# Reading a binder's interface on a bacterial tyrosine phosphatase

What does a small protein have to hold on to here? The surface it covers has two characters: a greasy stretch, rich in aromatic side chains, and beside it a polar, charged edge. The target is a protein tyrosine phosphatase from Pleomorphomonas, perhaps only one domain of it, and enzymes of this family remove phosphate from tyrosines. The binder is a minibinder of 69 residues. Structures and binding effects alike are computed here, not measured.

Target sequence: MALLLIGLPIGGFAVYVYHDRNFHRVLAGELYRSGQMSDKDLAIHIRTHGIRSVLNLRGAQPKQSWYVSEVGVSQALGVRHYDLALSADLDLKPSQRDELLRIMSEAPRPLLIHCKQGADRTGLAAALYLRHGKQRSLKEAGKQLSIWYGHFPWLGSGTGAMDRSLAAAEYPDGPTPDVANP

Starting binder sequence: QELTEEEVIAKFKEWLKRKGFPDGGIEALEAKYLPEDDDDYDENETESDRQQRARMKAFVEFLEELAAQ

The predicted pose of the binder on its target:
């Protein structure tokens, strides 16, 4: 992807990422992705794009104001709300992958997926949706984990776990330790 | 003027080394100046999550310098 051919000015890119909370259309009318938005911005995006469900990858945190506000806005606007706690630094366990795919397959469209920054956990979920829900190529799906969304798996971070998790999903039946019969 | 994502990454890595960040993420001076009190607590958040905004800010600065060449 070339900077000149993208057409987005550098200053506009920074505003888009920082102030629009990394909001992006993955599949128009079907899948959107973002970082954590305020209740006002979430309500605007729900109305603008007709969003019918939200998947929160930060997990349920009912003592935190951002979570209470997000659930409140979703309830007020009739939007179904899902929680699945993921870590940006840990490989996705098979049980987490299966639950993630189950939620994304059942959630009413359009679906908004988000985490805190909208880059790593959100990028993994979007990639898995494209790869396994829409049967796009691994290369195509992998673009959801790119520097243009703020994914820097080599820059002093453990977020390479997201890239490994996408690759591992190609082999979903890998061996699982049998804890009942060691 | 046309660069692939891989070429952009390679140039960004080189730029980081010149700025003194050869092995780490940018623990940027900017991380000290980001608002701390924004109700952002997240019990599932890692250090990588906390510093992601600083990494993106560094990337924007790199892109600005690259465009100025």
């Amino acid at each position: 992807m070339a900077l000149l051919l993208i057409g987005l000015p550098i200053g506009g890119f920074a505003v888009y990422v920082y102030h629009d909370r990394n909001f992006h259309r993955v599949l128009a009318g079907e899948l959107y992705r973002s970082g954590q938005m305020s209740d006002k911005d979430l309500a605007i995006h729900i109305r603008t794009h007709g969003i019918r469900s939200v998947l929160n990858l930060r997990g349920a945190q009912p003592k935190q104001s951002w979570y209470v506000s997000e659930v409140g806005v979703s309830q007020a606007l009739g939007v179904r709300h899902y929680d699945l706690a993921l870590s940006a630094d840990l490989d996705l366990k098979p049980s987490q992958r299966d639950e993630l795919l189950r939620i994304m397959s059942e959630a009413p469209r359009p679906l908004l997926i988000h985490c805190k920054q909208g880059a790593d956990r959100t990028g993994l979920a979007a990639a898995l949706y494209l790869r396994h829900g829409k049967q796009r190529s691994l290369k195509e799906a992998g673009k959801q984990l790119s520097i243009w969304y703020g994914h820097f798996p080599w820059l002093g971070s453990g977020t390479g776990a997201m890239d490994r998790s996408l690759a591992a999903a190609e082999y979903p039946d890998g061996p699982t330790p049998d804890v009942a019969n060691p | 003027q046309e660069l692939t994502e891989e070429e952009v990454i390679a140039k960004f890595k080189e730029w980081l080394k010149r700025k003194g960040f050869p092995d780490g993420g940018i623990e940027a001076l900017e991380a000290k100046y980001l608002p701390e009190d924004d109700d952002d607590y997240d019990e599932n958040e890692t250090e990588s999550d906390r510093q992601q905004r600083a990494r993106m800010k560094a990337f924007v600065e790199f892109l600005e310098e690259l465009a100025a060449q």

On the target, Ile10, Phe13, Ala14 and Val17 line one helix, near Ile147 and Trp148. Phe152, Trp154 and Leu155 follow in a loop. The charged edge includes Lys116, Asp120 and Arg121. The binder meets the greasy part with helix 1 and one side of helix 3, while the front of helix 3 and the loop before it face the polar edge. With each mutation, ask what the old side chain touches and whether the new one can do the same job.

## 1. Phenylalanine 12 to lysine

Position 12 lies on the binder's helix 1, facing the target's aromatic loop. What happens if its phenylalanine becomes a lysine? The mutation is strongly disfavored by the calculation, and the starting design remains the best design so far. Phe12 packs against the target's Phe152, Trp154 and Leu155. With Lys12 the model no longer settles on a trustworthy placement, so there are no new contacts to read. A likely reason is that a charged side chain is a poor substitute for an aromatic one in such nonpolar company.

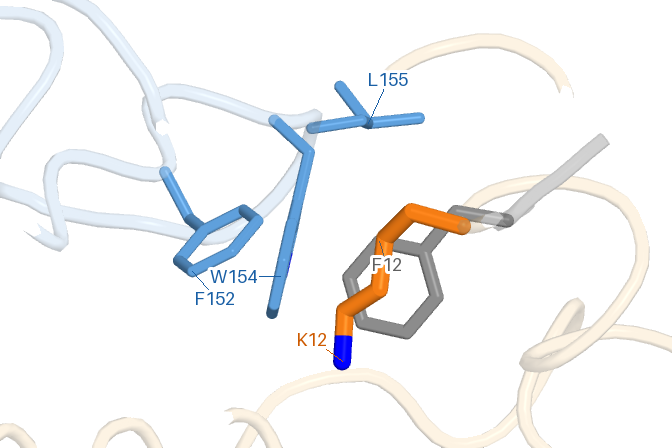
Phenylalanine 12 to lysine, with the old side chain in gray, the new one in orange and the target's Phe152, Trp154 and Leu155 in blue. Only one of the repeated predictions is pictured each time, with dashes for its possible hydrogen bonds; the text follows the consensus of the predictions, so the two can differ.

## 2. Glutamate 2 to isoleucine, with glutamate 45 to aspartate

Two loop positions change together: glutamate 2 to isoleucine near the start of the binder, and glutamate 45 to aspartate just before helix 3. Does the pair matter? The calculation is indifferent, and the best design so far stays in place. Glu2 rests on the target's Ala2, a contact Ile2 does not keep steadily. Glu45 packs on Lys116, and Asp45 forms a salt bridge with that same lysine. Aspartate keeps the negative charge, which may be why the swap at 45 is tolerated.

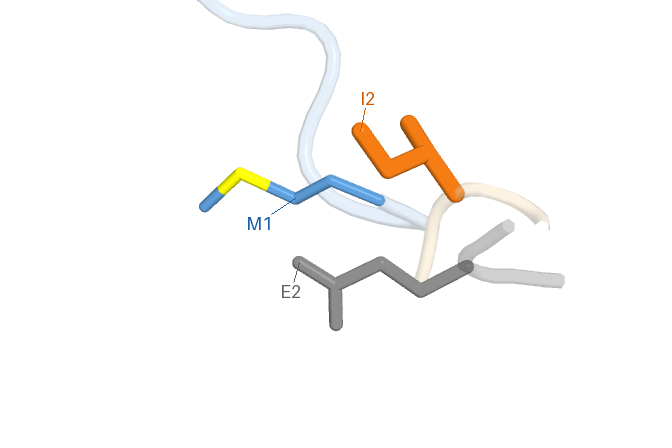
Glutamate 2 to isoleucine, with the old binder laid onto the new pose and the target's Met1 shown.

## 3. Serine 48 to leucine, with glutamate 64 to alanine

Both positions are on helix 3, serine 48 at its beginning and glutamate 64 near its end. What if they become leucine and alanine? This pair is favored by the calculation and becomes the best design so far. Ser48 starts with a hydrogen bond to the target's Asp89; Leu48 instead packs on Ala88, Asp89, Ser157 and Thr159. Glu64 packs on Ile10, while Ala64 hardly reaches it. The whole pose shifts too, and the binder's Asp40 gains a salt bridge with Arg21. Removing a charge beside nonpolar Ile10 may help, but the two mutations cannot be separated here.

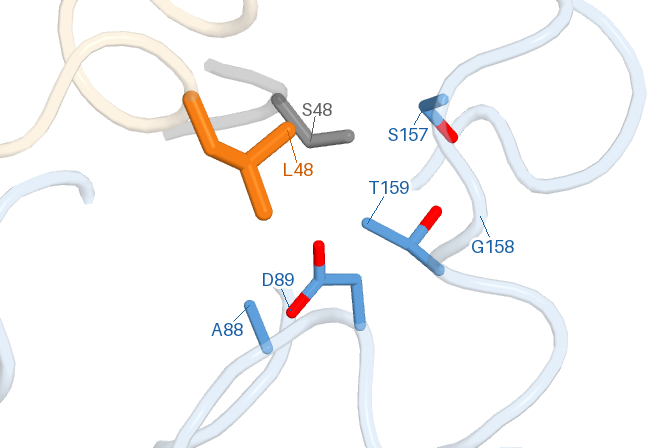
Serine 48 to leucine, with the target's Ala88, Asp89, Ser157, Gly158 and Thr159.

## 4. Phenylalanine 59 to valine

Phenylalanine 59 sits midway along helix 3, against the greasy part of the target. Would a smaller nonpolar residue, valine, do as well? No: the mutation is strongly disfavored by the calculation, and it is not carried forward. Phe59 packs on Ile147, Trp148 and Phe152. Val59 reaches Phe13 and Phe152 but loses the other two, and Asp40 also gives up its salt bridge with Arg21. Valine is still nonpolar, so the loss probably comes from its smaller size and missing ring.

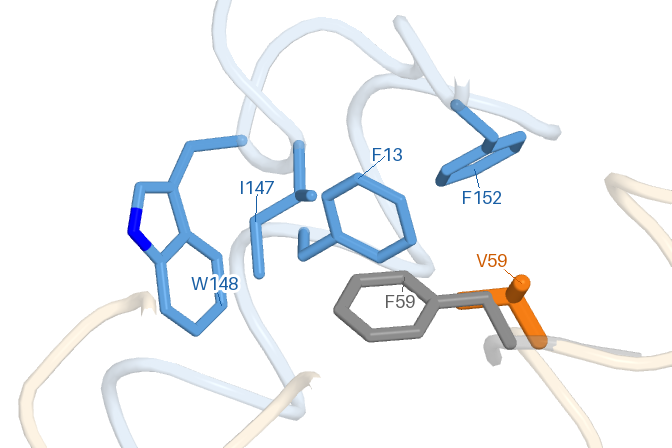
Phenylalanine 59 to valine, with the target's Phe13, Ile147, Trp148 and Phe152.

## 5. Asparagine 44 to serine

In the loop before helix 3, asparagine 44 faces polar residues of the target. Can serine take its place? The calculation sees no real difference, so the best design so far keeps its asparagine. Asn44 hydrogen-bonds to Gln61 and packs on Gln61 and Gln64. Ser44 still packs on Gln64, and it hydrogen-bonds to Arg58 and Trp66, with its backbone also bonding to Arg58. One small polar residue replaces another, and new hydrogen bonds may roughly pay for the lost one.

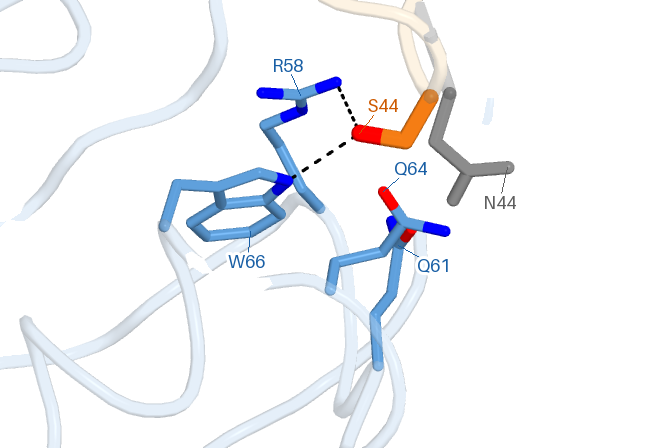
Asparagine 44 to serine, with the target's Arg58, Gln61, Gln64 and Trp66.

## 6. Phenylalanine 12 to histidine, with glutamine 52 to methionine

Position 12 returns, now as histidine, a ring with polar character. On helix 3, glutamine 52 becomes methionine in the same round. How does the pair do? It is strongly disfavored by the calculation, and neither mutation is kept. His12 still packs on Trp154 but loses Phe152. Met52 packs on Gln117, whereas Gln52 has a hydrogen bond to Asp120. Asp40 loses its salt bridge with Arg21 as well. Histidine's polarity may suit this aromatic patch badly, though methionine could share the blame.

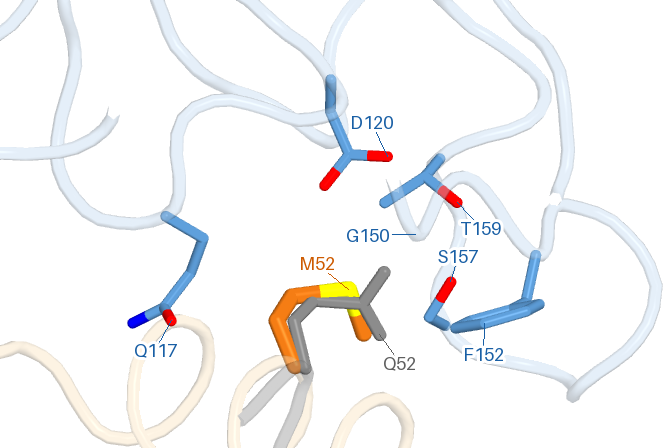
Glutamine 52 to methionine, with the target's Gln117, Asp120, Gly150, Phe152, Ser157 and Thr159.

## 7. Glutamine 52 to threonine

What if glutamine 52 becomes threonine instead, with nothing else altered? The mutation is favored by the calculation, and the design carrying it is the new best design so far. Thr52 keeps the hydrogen bond to the target's Asp120 and also packs on Gln117. Nearby, the binder's Met56 now packs on Gly150. Threonine is smaller yet still polar, which plausibly lets it hold on to Asp120 while touching its neighbor. Because this mutation stands alone, the predicted gain belongs to it.

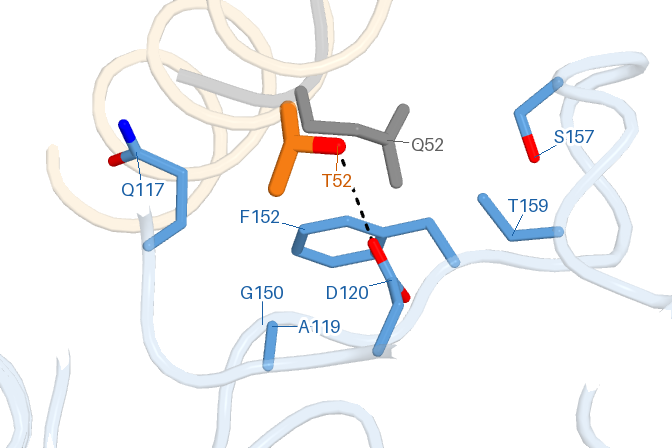
Glutamine 52 to threonine, with the target's Gln117, Ala119, Asp120, Gly150, Phe152, Ser157 and Thr159.

## 8. Arginine 55 to lysine

Arginine 55, on helix 3, reaches toward the target's aromatic loop. Does lysine, with the same positive charge, change anything? The calculation rates the two about equal, so arginine stays for now. Arg55 packs on Phe152, Leu155 and Ser157. Lys55 packs on the first two, and its side chain hydrogen-bonds to their backbones and to Ser157. Meanwhile the binder's Leu48 loses Ser157 and Thr159. The new hydrogen bonds may be offset by that loss next door.

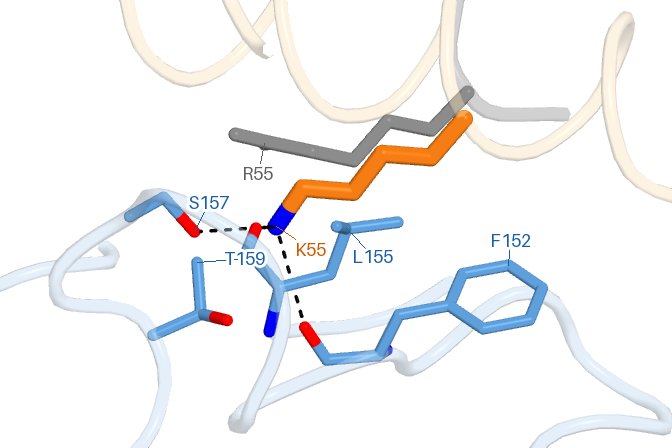
Arginine 55 to lysine, with the target's Phe152, Leu155, Ser157 and Thr159.

## 9. Valine 60 to alanine

Valine 60 faces the target's first helix from helix 3. How much does its bulk count? Very little, it seems: the mutation is neutral by the calculation, and the best design so far is unchanged. Val60 packs on Tyr18, while Ala60 packs on Ala14. Both side chains are small and nonpolar, so one modest contact appears to stand in for another.

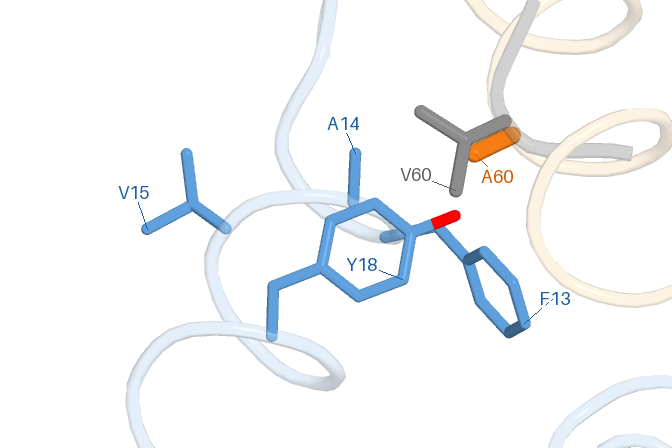
Valine 60 to alanine, with the target's Phe13, Ala14, Val15 and Tyr18.

## 10. Arginine 53 to lysine, with leucine 63 to valine

Here two helix 3 residues change at once, arginine 53 to lysine by the polar edge and leucine 63 to valine by the greasy helix. Is either one missed? Together they make no clear difference to the calculation, and neither is carried forward. Arg53 packs on Gln117 with its positive charge uncomfortably near Lys116; Lys53 keeps Gln117 without that close approach. Leu63 packs on Ile10, Ala14 and Trp148, whereas Val63 packs on Phe13. Both swaps preserve the basic character of the side chain, which may explain the tolerance.

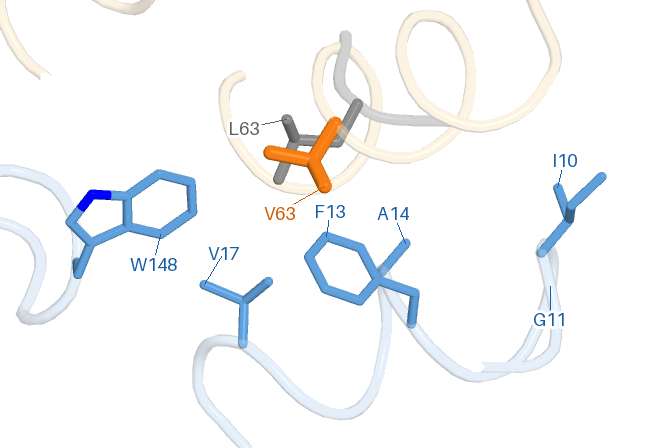
Leucine 63 to valine, with the target's Ile10, Gly11, Phe13, Ala14, Val17 and Trp148.

## 11. Glutamate 45 to valine, with arginine 53 to lysine

Lysine 53 appears again, this time beside a change of glutamate 45 to valine in the loop. Does the new partner alter the verdict? It does: the pair is disfavored by the calculation and set aside. Glu45 both packs on Lys116 and forms a salt bridge with it; Val45 keeps only the packing. Lys53 still packs on Gln117, as it does in the neutral pair of round 10. Suspicion therefore falls on the lost negative charge at 45, although valine is never tried there alone.

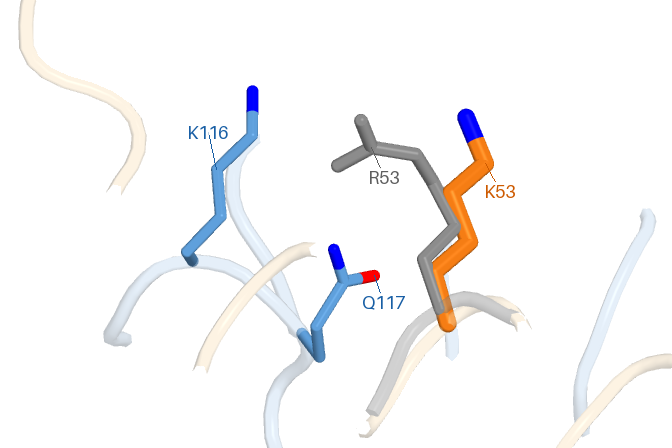
Arginine 53 to lysine, with the target's Lys116 and Gln117.

## 12. Arginine 55 to lysine, with valine 60 to alanine

Lysine 55 and alanine 60 each look neutral alone. What do they do in one design? Again the calculation finds hardly any change, and the best design so far holds its place. Lys55 makes the same hydrogen bonds to the backbones of Phe152 and Leu155 and to Ser157, and Leu48 again loses Ser157 and Thr159. Ala60 packs on Phe13 and Tyr18, where Val60 has only Tyr18. Two conservative swaps simply seem to add up to little.

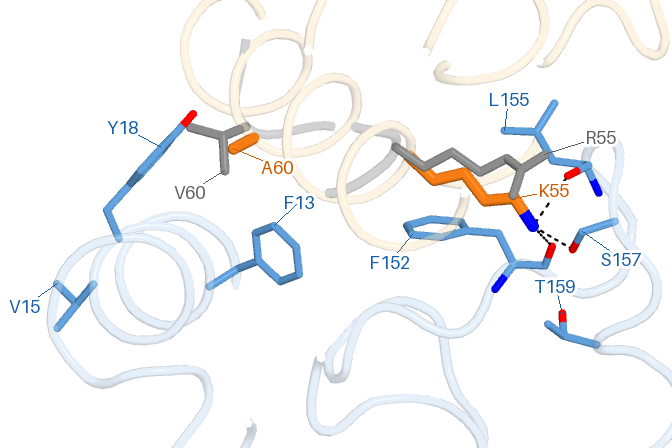
Arginine 55 to lysine and valine 60 to alanine, with the target's Phe13, Val15, Tyr18, Phe152, Leu155, Ser157 and Thr159.

## 13. Leucine 16 to phenylalanine, with arginine 53 to glutamate

Leucine 16, on helix 1, grows into phenylalanine, and arginine 53 flips its charge to become glutamate. With Lys116 so close, should the flip help? The pair is disfavored by the calculation, and both mutations are dropped. Glu53 still packs on Gln117, but no salt bridge with Lys116 appears. Phe16 packs on Leu155, just as Leu16 does. Elsewhere, Asp40 loses its salt bridge with Arg21, and Arg55 loses Leu155. Those losses fit the result, but they do not say which mutation causes it.

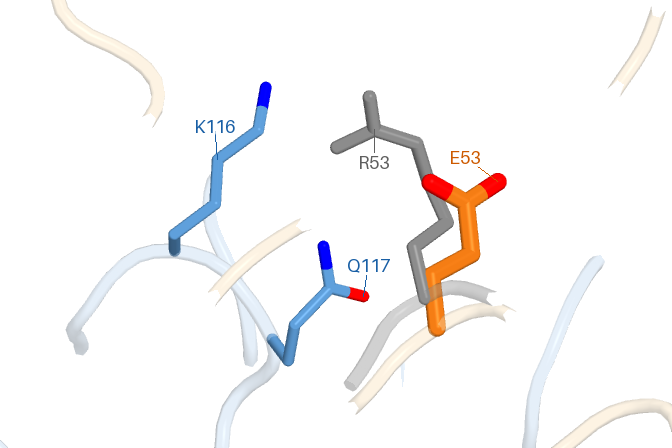
Arginine 53 to glutamate, with the target's Lys116 and Gln117.

## 14. Leucine 48 to serine, with arginine 55 to lysine

Now leucine 48 goes back to the original serine while arginine 55 becomes lysine. Is that a step backward? On the contrary, the pair is favored by the calculation and gives a new best design so far. Ser48 trades packing on Ala88, Asp89, Ser157 and Thr159 for a hydrogen bond to Asp89. Lys55 makes the same contacts as before, hydrogen bonds included. Since lysine 55 is neutral beside Leu48, the gain seems to depend on serine 48, alone or in partnership; a polar residue may simply suit charged Asp89.

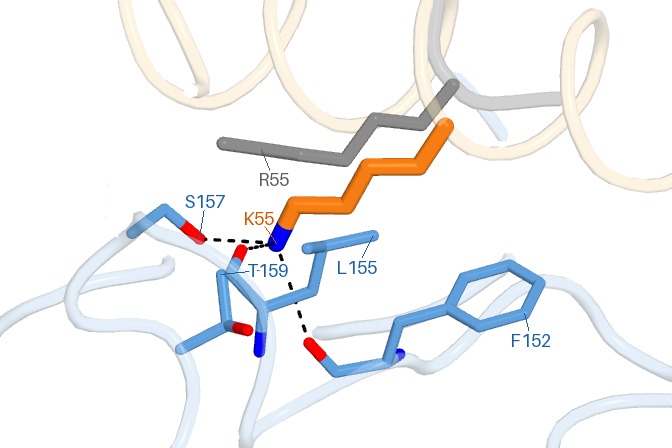
Arginine 55 to lysine, with the target's Phe152, Leu155, Ser157 and Thr159.

## 15. Alanine 64 to glutamine

Alanine 64, near the end of helix 3, hardly meets the target. Would a longer, polar glutamine find something to do? It makes no appreciable difference to the calculation, and alanine remains. Gln64 packs on the target's Ala14, and the binder's Glu5 picks up a hydrogen bond to Trp148. A polar side chain probably gains little from nonpolar Ala14.

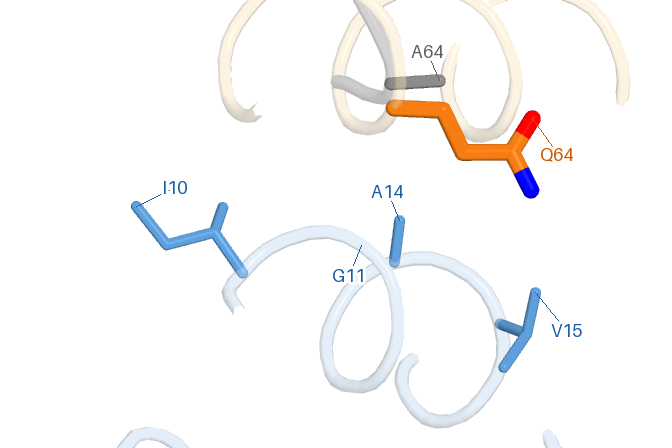
Alanine 64 to glutamine, with the target's Ile10, Gly11, Ala14 and Val15.

## 16. Glutamate 43 to aspartate, with leucine 63 to alanine

Both mutations shorten a side chain: glutamate 43 to aspartate in the loop, and leucine 63 to alanine on helix 3. Is the lost reach costly? Not noticeably, for the calculation scores the pair as neutral and the best design so far stands. Glu43 packs on and hydrogen-bonds to the target's Gln64, which Asp43 only grazes. Leu63 packs on Phe13 and Trp148; Ala63 keeps Phe13 alone. The binder's Glu5 gains contact with Trp148, which may partly compensate.

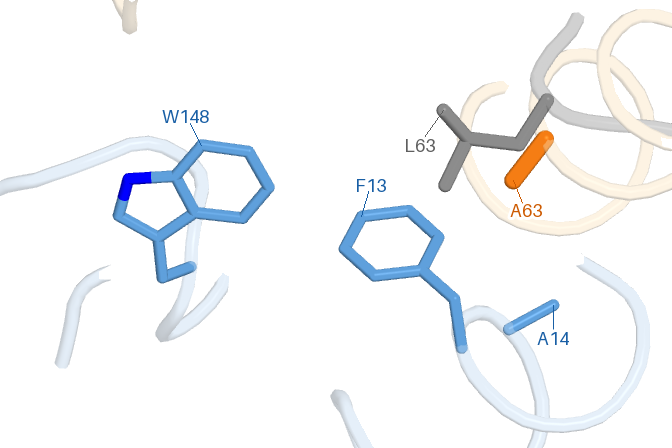
Leucine 63 to alanine, with the target's Phe13, Ala14 and Trp148.

## 17. Asparagine 44 to lysine, with aspartate 49 to tryptophan

Asparagine 44 becomes lysine in the loop, and aspartate 49, at the front of helix 3, becomes tryptophan. Can the polar edge accept a new charge and a large ring? The pair is strongly disfavored by the calculation, and the best design so far survives intact. Lys44 finds no steady partner, so the contacts with Gln61 and Gln64 vanish. Trp49 still packs on Lys116 but cannot replace the salt bridge between Asp49 and Arg121. Losing that charge pairing is a plausible cause, though the share of each mutation is unknown.

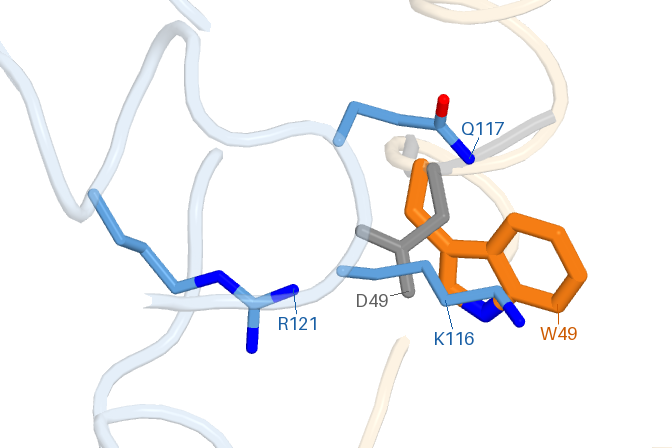
Aspartate 49 to tryptophan, with the target's Lys116, Gln117 and Arg121.

## What this target wants from a binder

The best design overall is the one from round 14. It differs from the starting design by threonine 52, lysine 55 and alanine 64, with serine 48 restored, and it is strongly favored over the start by the calculation.

Final binder sequence: QELTEEEVIAKFKEWLKRKGFPDGGIEALEAKYLPEDDDDYDENETESDRQTRAKMKAFVEFLAELAAQ

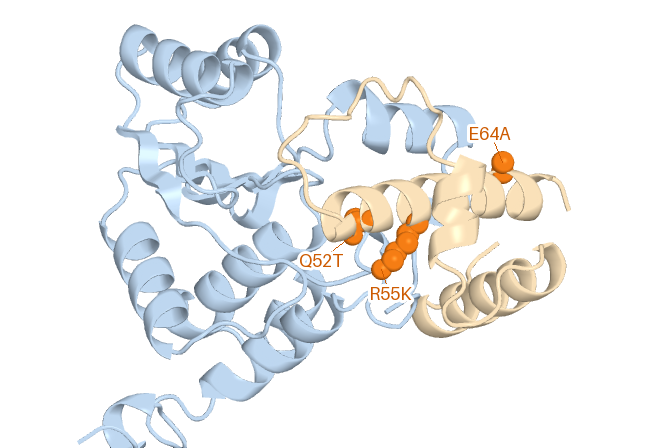
The whole final complex, with the target in pale blue, the binder in pale orange and the side chains that differ from the start as orange spheres.

So what do the predictions favor? First, large aromatic side chains on the greasy surface. Phenylalanine 12 belongs against Phe152 and Trp154: lysine fails there, and histidine fares badly too, though in company with another mutation. Phenylalanine 59 belongs among Phe13, Ile147, Trp148 and Phe152, where even valine is too little. Around them the demand is looser, since position 60 accepts alanine and position 63 appears to accept valine or alanine, each tested with a partner.

Second, negative charge opposite the target's basic residues. Aspartate 49 pairs with Arg121 and glutamate 45 with Lys116. Aspartate also seems acceptable at 45, while valine there and tryptophan at 49 appear only in disfavored pairs, so those warnings are probable rather than proven.

Third, modest polar residues where the target offers polar partners. Threonine at 52, bonded to Asp120, is the clearest single gain. Position 44 takes asparagine or serine, but lysine is suspect. At 55, lysine is at least as good as arginine, and serine 48 appears to suit it better than leucine does. Alanine at 64 arrives in a favored pair, yet glutamine matches it later, so its own contribution stays open.

What should be avoided, then? Charge or extra polarity in the aromatic patch, shrinking phenylalanine 59, and giving up the acidic residues that face Lys116 and Arg121.